# A nanobody on the helices and loops of an acyl carrier protein

The surface this nanobody covers on an acyl carrier protein from Bacteroidia is a patchwork of short helices and the loops beside them. It mixes charged and polar side chains with a few hydrophobic ones.

Target sequence: MITLNEFVAKFASEFDETPVEKFTPSTVYKELDEWGSLTALSIISMIDEEFDKFLTGADLRSVSTIEELYGLIQTK

Starting nanobody: QVQLVESGGGLVQPGGSLRLSCAASGFTFEDYNMNWYRQVPGQGLEWVTSILPGGLTIYADSVKGRFTVSRDNPKSTVSLQMNSLKPEDTGVYYCMARDIESASTEHWGQGTQVTVSS

Predicted structure:
Amino acid sequence: MITLNEFVAKFASEFDETPVEKFTPSTVYKELDEWGSLTALSIISMIDEEFDKFLTGADLRSVSTIEELYGLIQTK
Amino acid sequence: QVQLVESGGGLVQPGGSLRLSCAASGFTFEDYNMNWYRQVPGQGLEWVTSILPGGLTIYADSVKGRFTVSRDNPKSTVSLQMNSLKPEDTGVYYCMARDIESASTEHWGQGTQVTVSS
């Protein structure tokens, strides 16, 4: 299982336009300017690759911060 | 008017237990993610746990297995059962409500002090 800090880094790597320093465990990812359907799909794909778990758009909308998402993944 | 009021803090010995409560008013409680945060001395604000509208719970690694969050939607309350308390759990515990649809909308309580010490 990758650590929270490793997950934050992998989350950040799915973004092309957003500076890496904007990504912390407490980042409210739904409020990032680059957040949208394409980045949401990239995050779902990354989680599938890294954790072998299938999250939905509804799952991503149900929590707000990167650390909450990390916690949600552990419940699937 | 939105209010969140925490209670149940106190002084407890290591290995002991406390149960925190948060009474909410002024918003549609059942539609919000309810959260516990803590301010630990010498550290920033730390996320502890969340409970989603449907009852799903998620925990920070540092408290998983020791803390249990629950909500009572009819009573507009959220509770945090803290077991096997450690000195590093010492801090001011805040209840926070976050709107799922507008994630920037946060409502915070004033906090309740938890002290774990011999």
């Amino acid at each position: 299982m990758i650590t929270l800090n490793e997950f934050v880094a992998k989350f950040a790597s799915e973004f092309d336009e957003t500076p890496v320093e904007k990504f912390t465990p407490s980042t409210v990812y739904k409020e990032l300017d680059e957040w949208g359907s394409l980045t949401a799909l990239s995050i779902i794909s990354m989680i599938d690759e890294e954790f072998d778990k299938f999250l939905t758009g509804a799952d991503l909308r149900s929590v707000s911060t990167i650390e909450e998402l990390y916690g949600l993944i552990q419940t699937k | 008017q939105v209010q969140l009021v925490e209670s149940g803090g106190g002084l407890v010995q290591p290995g002991g237990s406390l149960r925190l409560s948060c009474a909410a008013s002024g918003f549609t409680f059942e539609d919000y993610n309810m959260n516990w945060y803590r301010q630990v001395p010498g550290q920033g604000l730390e996320w502890v746990t969340s409970i989603l509208p449907g009852g799903l719970t998620i925990y920070a690694d540092s408290v998983k297995g020791r803390f249990t969050v629950s909500r009572d939607n009819p009573k507009s309350t959220v509770s945090l059962q803290m077991n096997s308390l450690k000195p590093e759990d010492t801090g001011v515990y805040y209840c926070m409500a976050r709107d799922i649809e507008s994630a920037s909308t946060e409502h915070w309580g004033q906090g309740t002090q938890v002290t774990v010490s011999s």

On the target, K30 and E31 sit in a helical turn near loop residue V28. Helical S62 leads into a loop of V63, S64 and T65, followed by a helix carrying E67, E68, G71, L72 and T75. Numbering runs sequentially along each chain, without any antibody scheme.

All structures and binding effects here are computed, and none is measured. A script chooses the replacements, which are always in the nanobody. Each variant is compared with the parent sequence, the best design up to that point.

## CDR2, CDR3 and the K30 patch

Problem: What do S50Y in CDR2 and I100Y in CDR3 do together?

Solution: The variant ranks far lower. In the parent, S50 grazes target E68, and the backbone of I100 hydrogen-bonds to target K30. With both tyrosines, no reliable complex emerges. The rings may be too bulky, but either could be responsible.

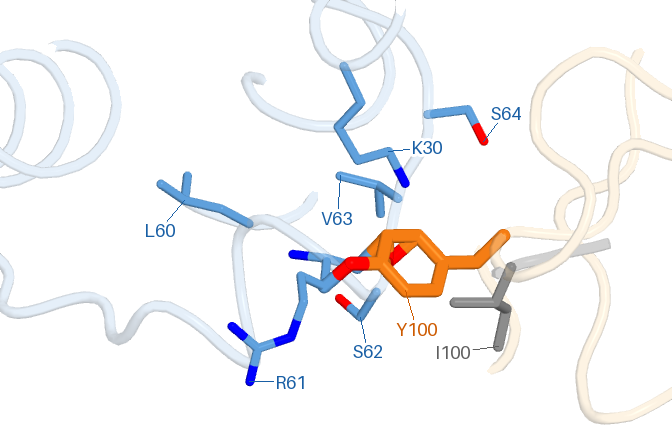
I100Y near target K30 and L60 through S64, with the old side chain gray, the new one orange and target residues blue. Each close-up shows one of several predicted models, with close polar atoms joined by dashes; the text follows the consensus of the predictions, so the two can differ.

Problem: How does the nanobody respond to G54S in CDR2 with A103P in CDR3?

Solution: The modelled interface improves, and this becomes the parent sequence. A103 only brushes target V28, K30, E31 and S64, whereas P103 settles against V28, K30 and E31. Neighboring nanobody S104 now rests on E31 too. Proline plausibly stiffens the loop in a shape that fits, though G54S may contribute despite making no lasting contact.

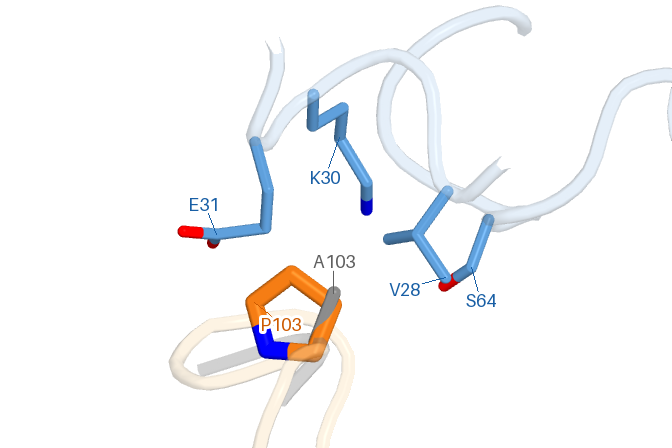
A103P beside target V28, K30, E31 and S64.

Problem: What follows from L56N in CDR2, plus P103I and S104A in CDR3?

Solution: Computed binding goes down sharply. N56 loses leucine's light touch on target L72 and T75, and A104 hardly reaches E31. I103 covers the same residues as proline, so any cost there may lie in loop shape. A new salt bridge between nanobody R98 and target E68 does not rescue the variant.

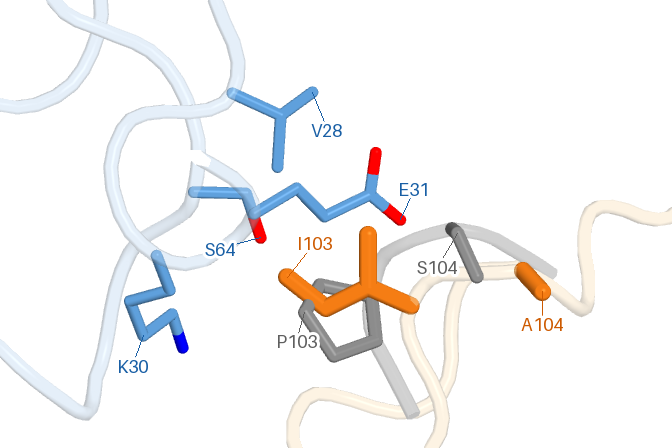
P103I and S104A with target V28, K30, E31 and S64.

Problem: What is the effect of I100P alone in CDR3?

Solution: It is predicted to boost binding and is carried forward. The backbone hydrogen bond to target K30 survives, while isoleucine's packing against S62 disappears. Since no contact is gained, the likely benefit is that proline restricts the backbone, holding its carbonyl ready for the bond.

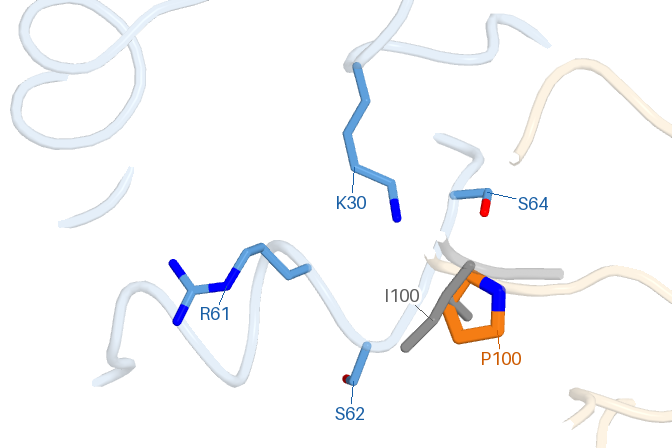
I100P among target K30, R61, S62 and S64.

## The CDRs across the S62 to E68 stretch

Problem: Where do N35H in CDR1, I58N in CDR2 and P100S in CDR3 leave the design?

Solution: It ranks much lower, with no dependable binding pose. In the parent, N35 skims target E68, I58 lies against E68, G71 and L72, and P100 bonds to K30. Making a hydrophobic contact polar and loosening CDR3 could both hurt, but the effects cannot be separated.

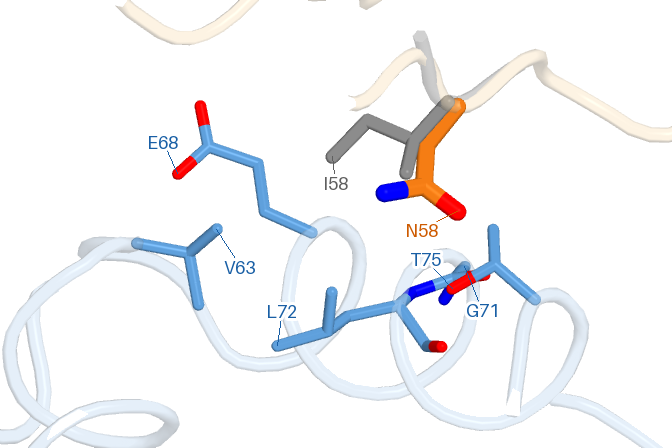
I58N, with the variant laid onto the parent's pose, near target V63, E68, G71, L72 and T75.

Problem: How does N33S in CDR1 fare alongside P103N in CDR3?

Solution: The modelled interface deteriorates badly. N33 hydrogen-bonds to the backbone of target S62, which the shorter serine apparently cannot reach. N103 trades proline's packing for hydrogen bonds to K30 and S64, and nanobody L56 slips off T75. The new bonds may be worth little where water competes for them.

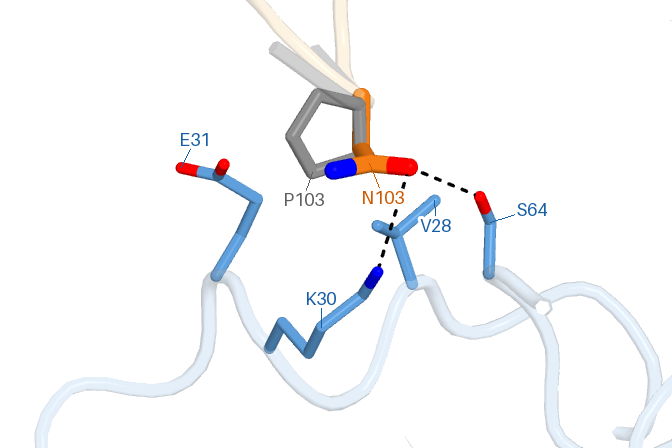
P103N facing target V28, K30, E31 and S64.

Problem: What happens when CDR2 takes two smaller side chains, L52S and I58V?

Solution: Computed binding falls steeply. L52 rests on target V63, but serine merely grazes S62. V58 keeps isoleucine's partners. Elsewhere, the N33 bond to target S62 and the P100 bond to K30 vanish, and L56 moves from T75 to L72, suggesting that the whole nanobody shifts.

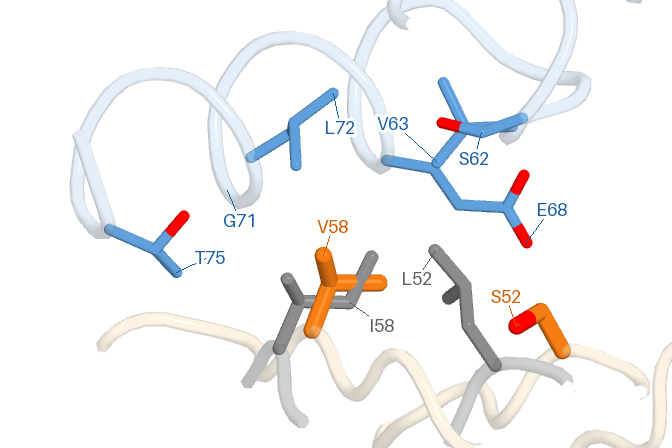
L52S and I58V with target S62, V63, E68, G71, L72 and T75.

Problem: And what about a larger side chain, L52Y, on its own?

Solution: This replacement is predicted to diminish binding greatly. Tyrosine lies against target S62 and V63 and hydrogen-bonds to E68, which looks attractive locally. Yet the N33 and P100 hydrogen bonds are lost, and L56 again leaves T75 for L72. The ring seems to make room by displacing its neighbors.

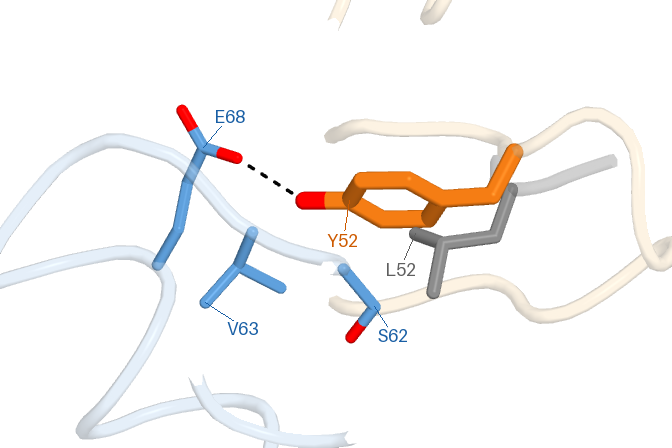
L52Y next to target S62, V63 and E68.

## Loop positions at the edge of the interface

Problem: Does removing a CDR3 charge with D99N matter?

Solution: The ranking is essentially unchanged, and the parent stays. Neither side chain holds a contact with the target. Nanobody R98 gains a salt bridge to target E68, perhaps freed by the loss of its acidic neighbor, with no net predicted benefit.

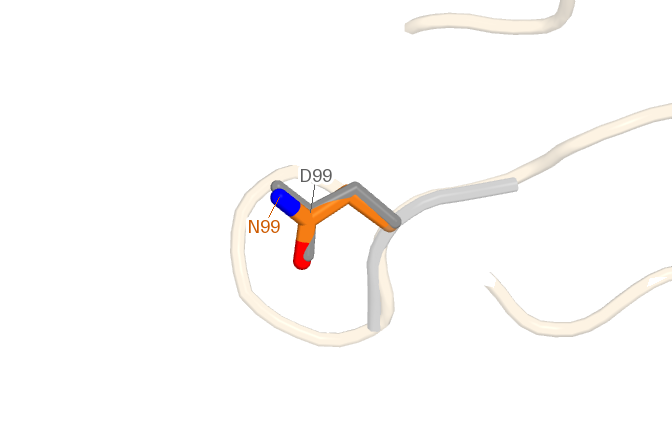
D99N, with no target residue close enough to be drawn.

Problem: What comes of P53T and T57G in CDR2, combined with T105D in CDR3?

Solution: The variant ranks higher and becomes the parent sequence. Positions 53 and 105 have no stable target contact before or after, and position 57 only brushes target T75 either way. The contacts do not explain the gain, and no single replacement can take credit.

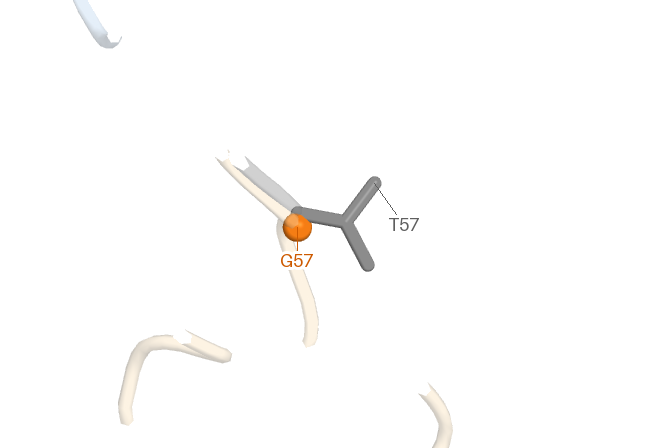
T57G, with no target residue near enough to appear.

## The V63 loop, the E68 helix and their flanks

Problem: How do L52F and L56D in CDR2 play out with R98Q in CDR3?

Solution: Computed binding drops heavily. The parent sets L52 on target V63, L56 on T75 and R98 on S64, while the variant finds no convincing pose. Crowding by phenylalanine and a shift toward negative charge near an acidic helix are both plausible causes.

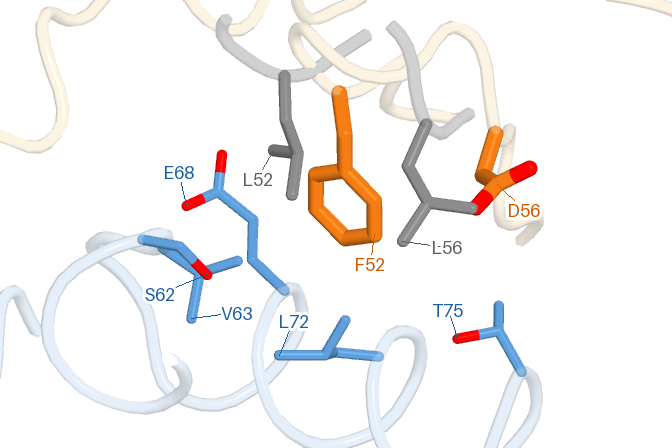
L52F and L56D with target S62, V63, E68, L72 and T75.

Problem: What does the isomer swap I58L do in CDR2?

Solution: Predicted binding holds about level, so the parent keeps I58. Leucine still lies against target E68 and L72, though no longer G71. An aliphatic side chain of this size appears sufficient, whichever way it branches.

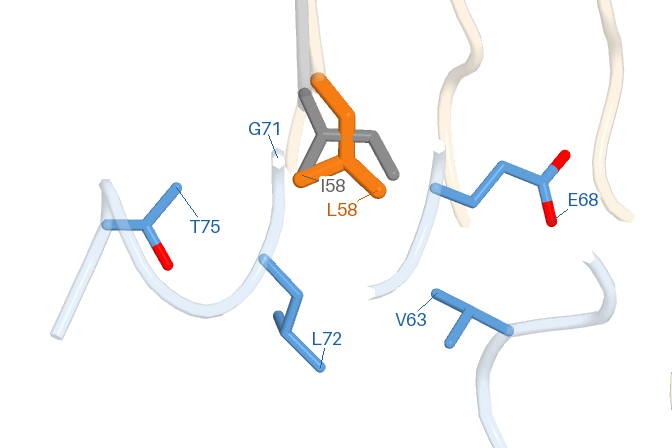
I58L against target V63, E68, G71, L72 and T75.

Problem: How does CDR3 respond to R98L with S104Y?

Solution: The design ranks far below its parent. R98 packs against target S64 and S104 against E31, but the variant yields no trustworthy complex. Leucine removes a positive charge near acidic residues, and tyrosine may crowd E31. Either could account for the loss.

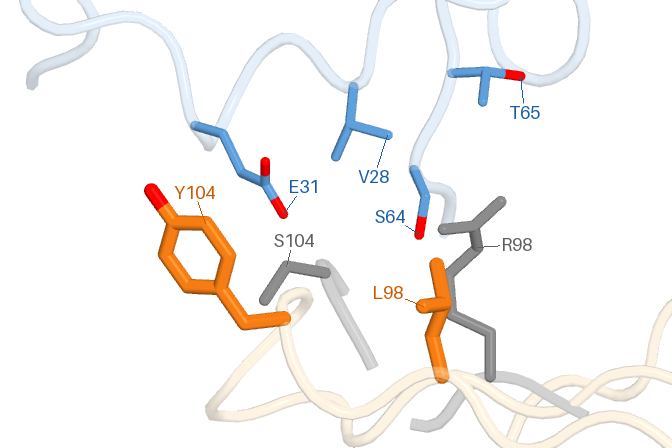
R98L and S104Y near target V28, E31, S64 and T65.

Problem: What results from N35H, L52N and S104V, one in each CDR?

Solution: The modelled interface deteriorates markedly. H35 gains a hydrogen bond to target E68, R98 forms a salt bridge with it, and V104 stays on E31. However, N52 lets go of V63, L56 leaves T75, and P103 loses K30. Extra polar contacts at E68 seem a poor exchange for that packing.

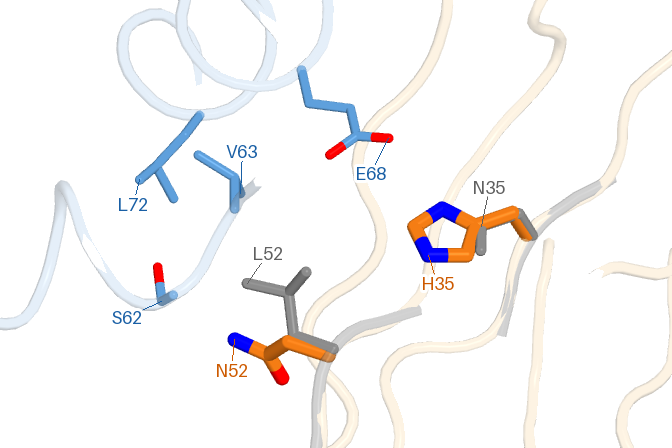
L52N and N35H around target S62, V63, E68 and L72.

Problem: What if CDR2 pairs a larger residue with a smaller one, L52W and I58V?

Solution: The pair is predicted to diminish binding severely. L52 on target V63 and I58 on the E68 helix give way to a model with no credible placement. Tryptophan probably overfills position 52, as tyrosine seems to, though valine may share the blame.

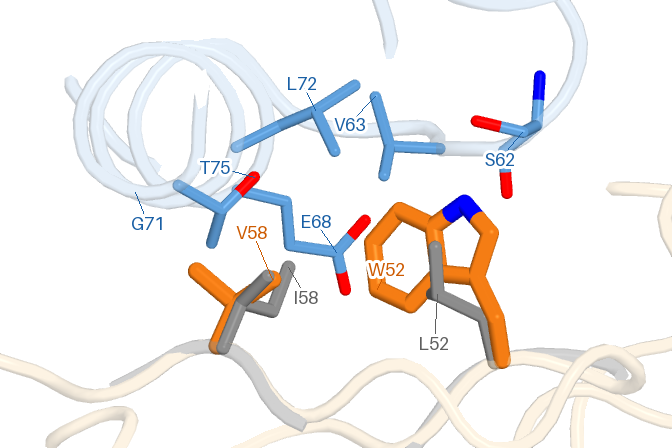
L52W and I58V, with the variant laid onto the parent's pose, near target S62, V63, E68, G71, L72 and T75.

Problem: How do L56V and I58F behave together in CDR2?

Solution: Computed binding goes down a long way. V56 keeps target T75, and F58 extends isoleucine's footprint to V63 and T75. Meanwhile, a hydrogen bond that the parent makes from S50 to target E68 is lost. The ring may disturb the fit despite touching more, although L56V is not tested separately.

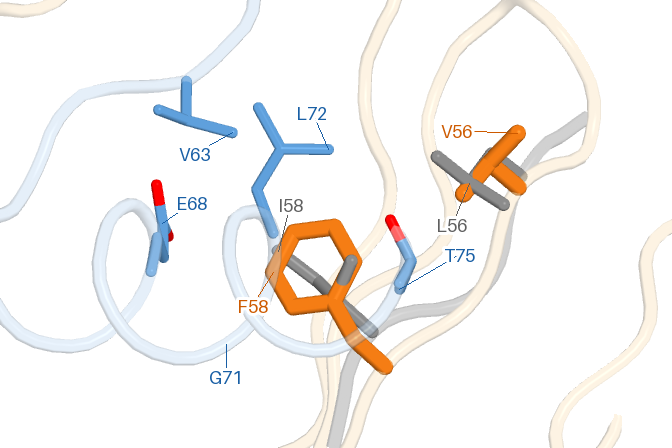
I58F and L56V along target V63, E68, G71, L72 and T75.

Problem: What is the effect of N33G in CDR1 with G57R in CDR2?

Solution: The variant ranks much lower. Glycine has no side chain to bond with the backbone of target S62, and nanobody S104 comes away from E31. R57, like the glycine it replaces, only skims T75. Losing the asparagine's bond is a likely cause, though arginine could also disturb CDR2.

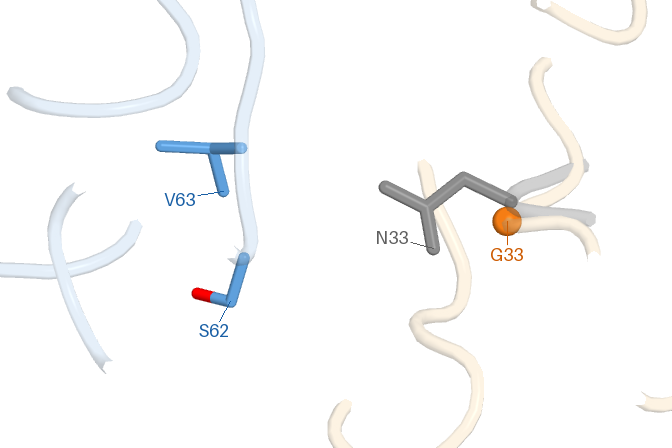
N33G opposite target S62 and V63.

## What this surface wants

The best design overall carries P53T, G54S, T57G, I100P, A103P and T105D. It ranks far higher than the starting nanobody, and its interface is predicted with confidence.

Final nanobody: QVQLVESGGGLVQPGGSLRLSCAASGFTFEDYNMNWYRQVPGQGLEWVTSILTSGLGIYADSVKGRFTVSRDNPKSTVSLQMNSLKPEDTGVYYCMARDPESPSDEHWGQGTQVTVSS

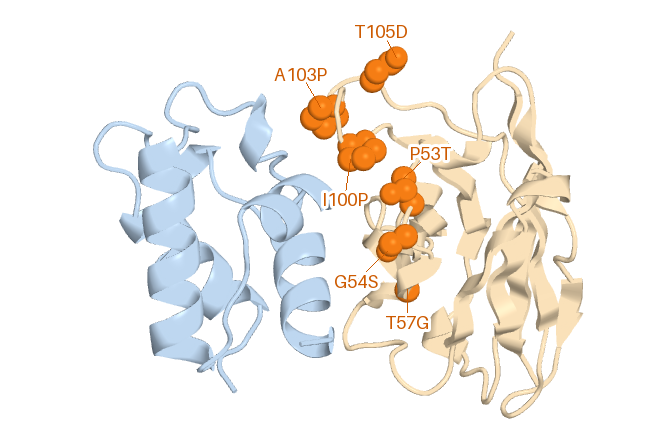
The whole final complex, with the target pale blue, the nanobody pale orange and side chains that differ from the start as orange spheres.

The predictions favor medium-sized aliphatic side chains in CDR2: leucine at 52 on target V63, leucine at 56 on T75, and isoleucine or leucine at 58 against E68 and L72. Every variant that changes L52, to anything smaller, more polar or aromatic, ranks far lower, although only L52Y is tested alone.

Around this core, the models keep framework W47 against target E67 and E68, and R98 against S64. They favor asparagine at 33 to bond with the S62 backbone, and small serines at 50 and 104 to meet E68 and E31. In CDR3 they prefer proline at 100, bonding to K30 through its backbone, and at 103, covering V28, K30 and E31. The evidence for P100 is the cleaner, because it comes from a single replacement.

The predictions argue against aromatic rings at 52 and probably 58, polar substitutes for the CDR2 hydrophobes, and shortening N33. They also give no reason to chase extra bonds to target E68 at the expense of existing packing.